Engineer: The target is sulfurtransferase complex subunit TusB, from the TACK group.

Target sequence: MTSSCLYLISSKNEYGVKVALESDVNDKAICLIQDAVYLACKGPASKYIDDAIKRNIQIYVIEKDIVRRGLEKLINPSIKIINYSELIDLIFKYERVLNL

Starting minibinder: SDRERAFLRRMFYEDRDLFEAFMNLMADAIERAPREDFDEEQRRAIEFFAKMASASREELEEILDGLSEEEVQELYDGLIRILEEA

Folding the sequences together gives this model.
């Protein structure tokens, strides 16, 4: 019944995170890429990210996208920073990968 | 090598969402990088992506099954280096 799913989110609006939170999948993780890395920053504008952290959903963010945008010191400490090689390893841990 | 082959097969042949995600990431990286900085390995990976993007599903399967272990490793390494260095 329940599969595992990794959600790749590339938009800086919170809709993708909301969809991932509301999914029926129990074993899930979120990886923020491209402009979605702004959602990984500390602040009240990230309420769905805060909710995901409270639910112990694993959240990852791509280092290259953070560095490109100058966000290194702003990232929520509960979010794990990974590179693309680590993203590929992560992709193999989940049965499905969906773009949101 | 088996892991890298499985990833290339999953990306190009089995998983449309993964393919689209990585094609977008590759396009961004290529647009942002100084074009003269790509080395031969990276250029081969770019050429491979272009070939796979235009191939039929039957051609994709044949190409993927026909790659030597050395070719798989070179293409995988080229992809990662494009994403991480651009």

Analyst: All structures and binding effects here are computed estimates, which only experiments could confirm.

Engineer: What does p.Glu20Asn do in the binder's second helix?

Analyst: Computed binding is essentially unchanged, so the starting design remains the running best. Glu20 only grazes the target's Asn99. The variant has no reliable pose, so its contacts are unknown.

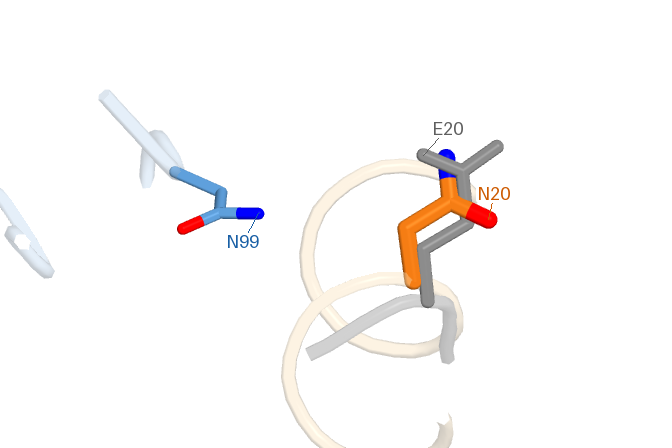
Binder p.Glu20Asn beside target Asn99, with the old side chain gray, the new one orange and the target blue. These views use one predicted model apiece and draw its polar contacts as dashes; the text counts only contacts that most of the models share.

Engineer: And p.Leu25Ala, in the same helix?

Analyst: Computed binding goes up, making this the running best. Leu25 packs against target Gln34 and Tyr84, while alanine keeps only Tyr84. Binder Phe22 now reaches target Tyr84 and Ile88, and binder Asp17 hydrogen-bonds to the target's Asn99 backbone. Less bulk may let the helix settle closer.

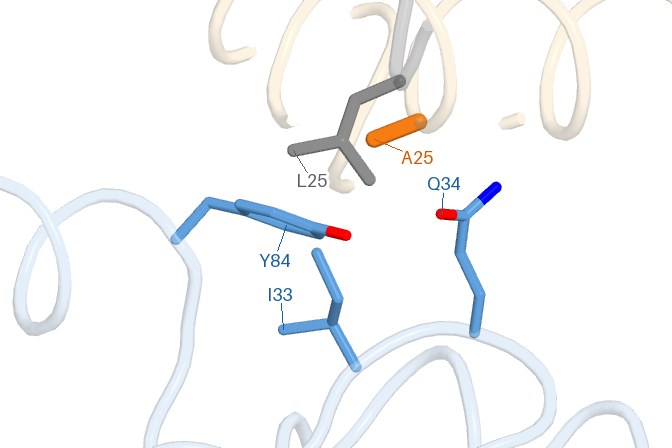
Binder p.Leu25Ala with target Ile33, Gln34 and Tyr84.

Engineer: What about p.Arg3Asn in the first helix?

Analyst: It is a poorer predicted binder, so Arg3 stays. Arginine forms a salt bridge with target Asp89 and lies against Phe92. The variant's pose is uncertain, but short, neutral asparagine cannot supply that charge pairing, which may explain the loss.

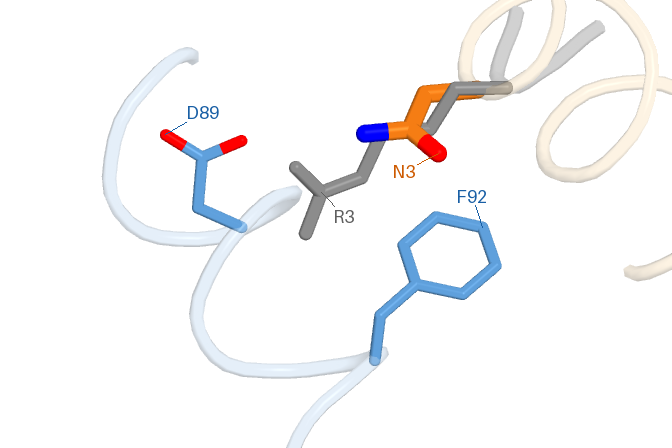
Binder p.Arg3Asn with target Asp89 and Phe92.

Engineer: How does p.Glu4Pro/p.Asn24Ser fare?

Analyst: It gives a large predicted gain and becomes the running best. Neither residue at binder position 4 makes steady target contact. In the second helix, Asn24 hydrogen-bonds to target Gln34 through its backbone, whereas Ser24 uses its side chain. That hydroxyl may help, but the substitutions come together, so neither can take the credit.

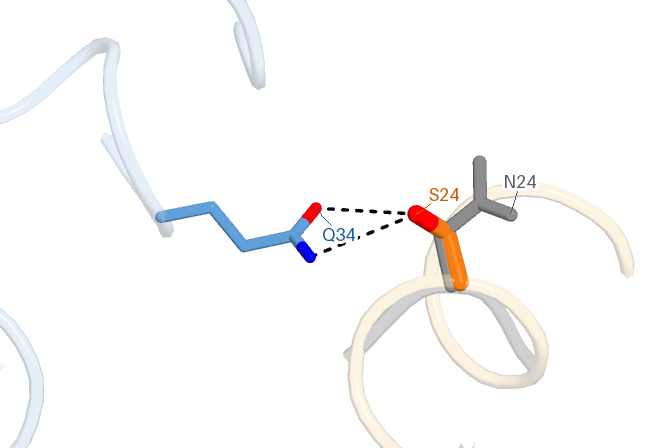
Binder p.Asn24Ser with target Gln34.

Engineer: What happens with p.Glu20Asp?

Analyst: The prediction is about level, and Glu20 stays. Both acids merely brush target Asn99, although binder Glu84 gains a hydrogen bond to the target's Ser85 backbone. Position 20 seems too peripheral for these swaps to matter.

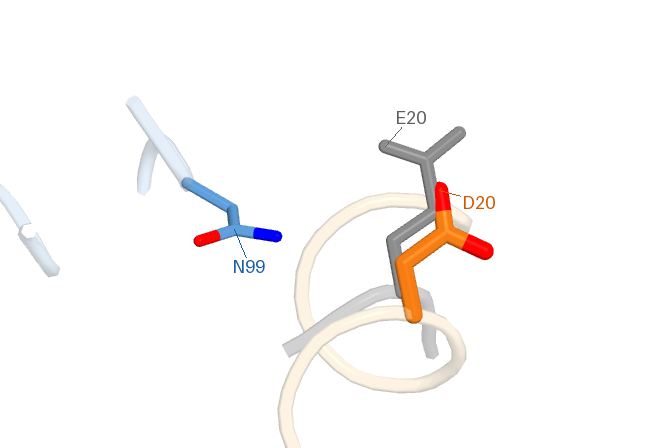
Binder p.Glu20Asp with target Asn99.

Engineer: And p.Arg32Asp/p.Leu83Trp, in the second and fifth helices?

Analyst: This design comes out behind in the prediction and is dropped. Binder Arg32 rests on target Arg68, close to like charges there and at Arg69, while Asp32 makes a salt bridge with Arg68. Trp83 keeps leucine's packing on target Tyr84 and adds a backbone hydrogen bond to Lys64. These contacts look favorable, so they don't explain the loss, and either substitution could be responsible.

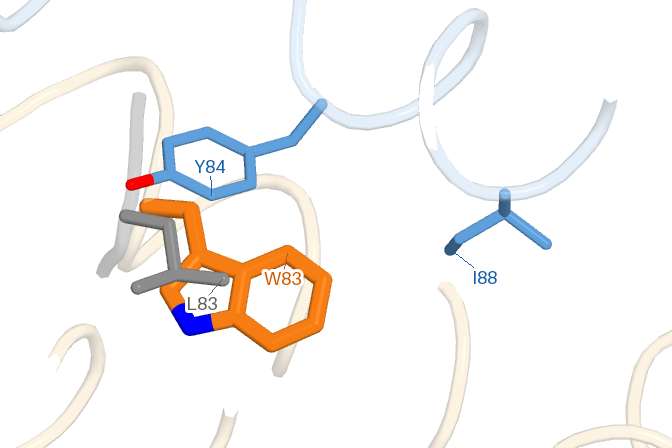
Binder p.Leu83Trp with target Tyr84 and Ile88.

Engineer: What of p.Ile80Lys/p.Leu83Ile, both in the fifth helix?

Analyst: Computed binding goes down sharply, and neither is kept. In the running best, Ile80 lightly touches target Ser85 and Ile88, and Leu83 packs on Tyr84. The variant cannot be placed with confidence. A charge beside this hydrophobic patch may be costly, or isoleucine's branching may fit badly.

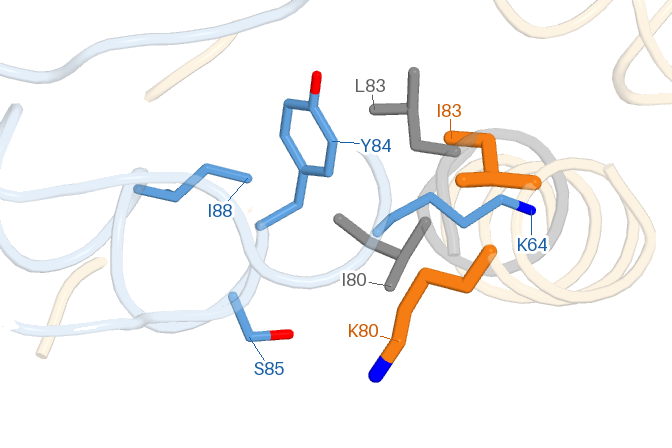
Binder p.Ile80Lys/p.Leu83Ile, laid onto the earlier design's pose, with target Lys64, Tyr84, Ser85 and Ile88.

Engineer: How about p.Ala21Ser in the second helix?

Analyst: It is expected to reduce affinity, so Ala21 stays. Alanine packs against target Asn99, and serine hydrogen-bonds to it instead. That bond may not repay the cost of taking a hydroxyl out of water, and serine also favors helices less.

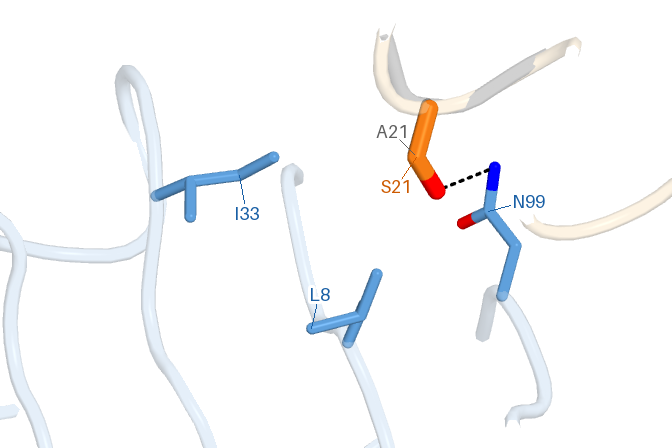
Binder p.Ala21Ser with target Leu8, Ile33 and Asn99.

Engineer: What does p.Glu84Asn do at the end of the fifth helix?

Analyst: It is a much better predicted binder and the new running best. Binder Glu84 packs on target Tyr84, hydrogen-bonds to that residue's backbone and bonds through its own backbone to Lys64. Asn84 keeps only the bond to the Tyr84 backbone. Binder Ile80 now packs on target Ile88, and the backbone bond to Lys64 comes from binder Leu83, while Ala86 loses its own. A compact, neutral amide may seat this helix end better.

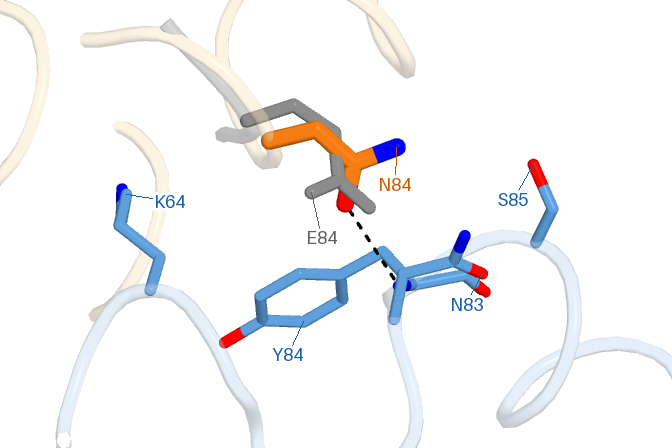
Binder p.Glu84Asn with target Lys64, Asn83, Tyr84 and Ser85.

Engineer: And p.Asn84Leu?

Analyst: The predicted loss is large, so Asn84 stays. Leucine packs on target Asn83 but cannot hydrogen-bond to the target's Tyr84 backbone. Similar size without the polar group appears insufficient.

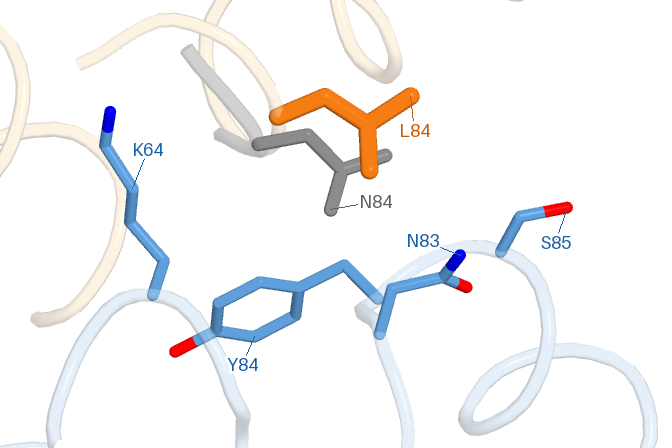
Binder p.Asn84Leu with target Lys64, Asn83, Tyr84 and Ser85.

Engineer: What about p.Ser24Asn/p.Asn84Glu, which restores two starting residues?

Analyst: It falls far behind in the prediction, and the running best stands. Ser24 bonds to target Gln34 through both side chain and backbone, whereas Asn24 hardly reaches it. Binder Glu84 packs on target Asn83 and Tyr84 and bonds to the Tyr84 and Ser85 backbones, but binder Leu83 loses its bond to Lys64. This fits the earlier preference for Asn84, though Ser24's share isn't isolated.

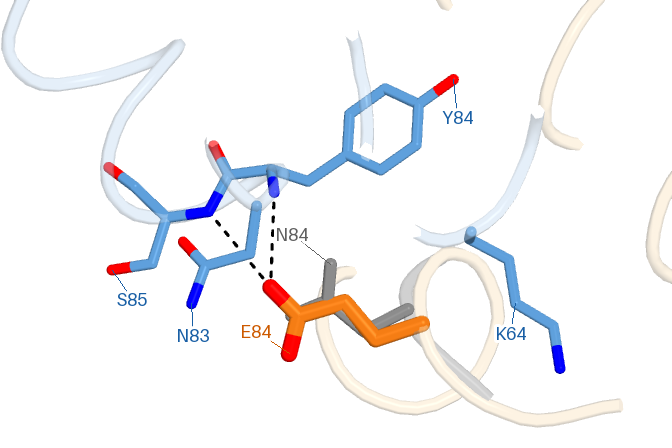
Binder p.Asn84Glu with target Lys64, Asn83, Tyr84 and Ser85.

Engineer: How does p.Phe7Leu/p.Ile80Leu compare?

Analyst: Computed binding drops steeply, so both are discarded. In the first helix, Leu7 touches target Ile88 and Phe92, just as Phe7 does. Leu80 keeps target Ile88 and adds Tyr84, while binder Leu18 loses target Val97. Losing the aromatic ring or reshaping position 80 may spoil the fit, but the contacts don't settle it.

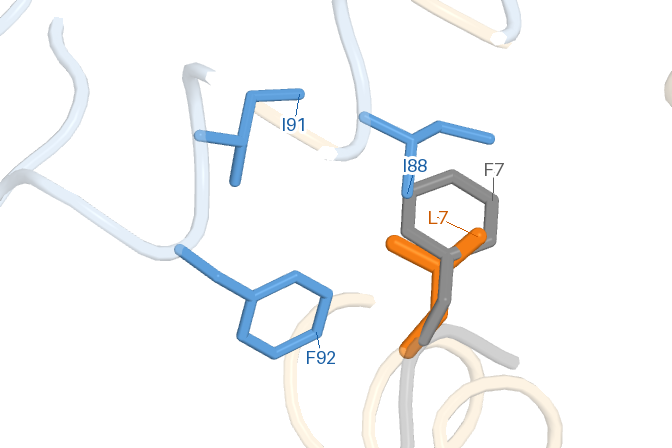
Binder p.Phe7Leu with target Ile88, Ile91 and Phe92.

Engineer: And p.Asn84Tyr?

Analyst: It is a far poorer predicted binder and is set aside. With no dependable pose, I can only infer that the bulky ring cannot reproduce asparagine's short reach to the target's Tyr84 backbone.

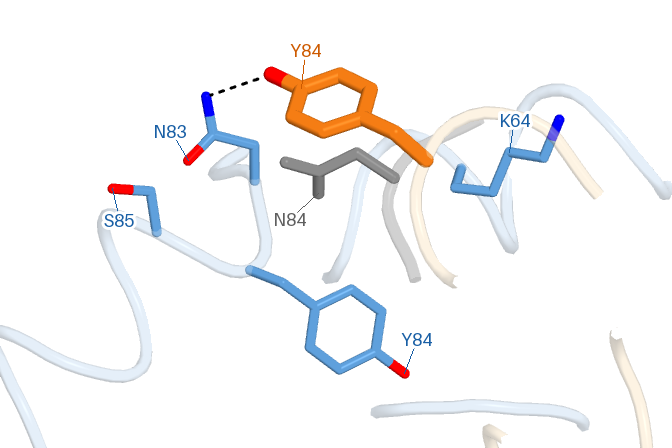
Binder p.Asn84Tyr with target Lys64, Asn83, Tyr84 and Ser85.

Engineer: What about p.Leu18Tyr/p.Asn84Tyr?

Analyst: This is a large predicted loss too, leaving the running best unchanged. Leu18, in the second helix, packs on target Ile91 and Val97, but the variant's placement is unresolved. Tyrosine at binder position 84 is already damaging alone, so this says little about Tyr18.

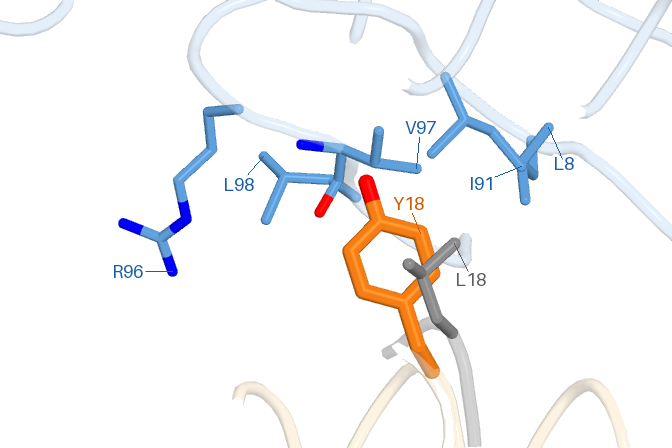
Binder p.Leu18Tyr, laid onto the earlier design's pose, with target Leu8, Ile91, Arg96, Val97 and Leu98.

Engineer: And p.Tyr13Val/p.Leu18Val?

Analyst: The pair is expected to enhance affinity and becomes the running best. Position 13, in the first helix, has no steady target contact before or after. Val18 retains target Ile91 and Val97, and binder Phe22 gains target Leu87. A smaller hydrophobic residue may allow closer packing, though either substitution could contribute.

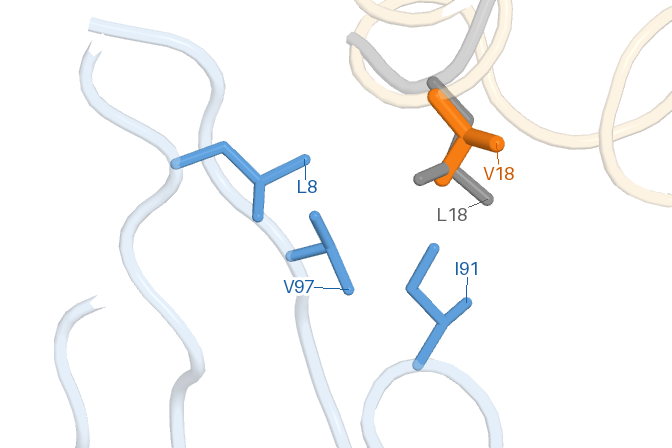
Binder p.Leu18Val with target Leu8, Ile91 and Val97.

Engineer: What does p.Leu75Arg do in the fifth helix?

Analyst: Computed binding goes down a long way, so Leu75 stays. Neither residue has steady target contact, so the interface offers no explanation. Arginine might disturb the binder's own hydrophobic packing.

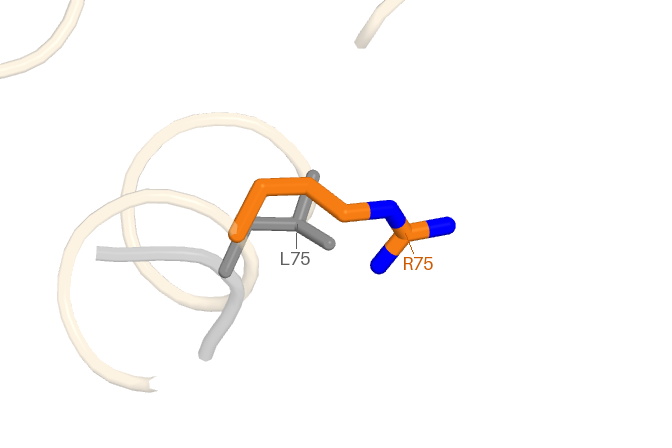
Binder p.Leu75Arg, with no target residue close enough to draw.

Engineer: Which design is best overall?

Analyst: The one carrying p.Glu4Pro/p.Tyr13Val/p.Leu18Val/p.Asn24Ser/p.Leu25Ala/p.Glu84Asn. It is a far better predicted binder than the start, with a confidently modelled interface.

Final sequence: SDRPRAFLRRMFVEDRDVFEAFMSAMADAIERAPREDFDEEQRRAIEFFAKMASASREELEEILDGLSEEEVQELYDGLIRILNEA

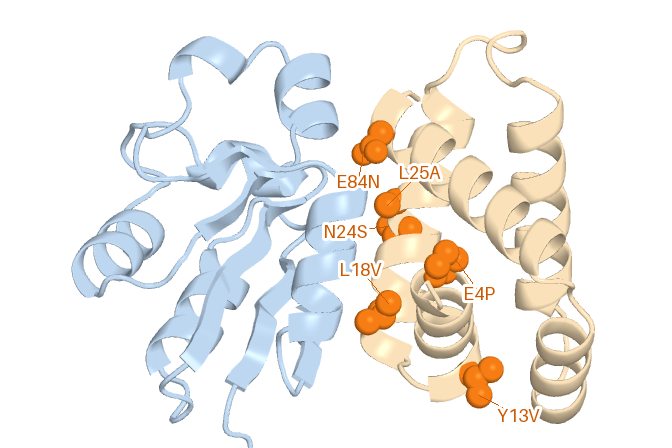
The final complex, with the target pale blue, the binder pale orange and side chains that differ from the start as orange spheres.

Engineer: What does this target want from a binder?

Analyst: The predictions favor hydrophobic cover for the target's Tyr84, Leu87, Ile88, Ile91, Phe92 and Val97. Binder Phe22 lies at the center, supported by Ala6, Phe7, Val18, Tyr76, Ile80 and Leu83, with small alanines preferred at 21 and 25.

Around that patch, they favor well-placed polar groups on the binder: Arg3 pairing with target Asp89, Ser24 bonding to Gln34, and Arg10, Asp17 and Asn84 bonding to the target's backbone at Ile91, Asn99 and Tyr84. Position 84 gives the clearest lesson, with asparagine well ahead of glutamate, leucine and tyrosine.

They argue against removing the binder's Arg3, putting a hydroxyl at 21 or placing arginine at 75. The paired substitutions tried at 7, 32, 80 and 83 also warrant caution, since extra contacts, even a salt bridge, do not guarantee a predicted gain.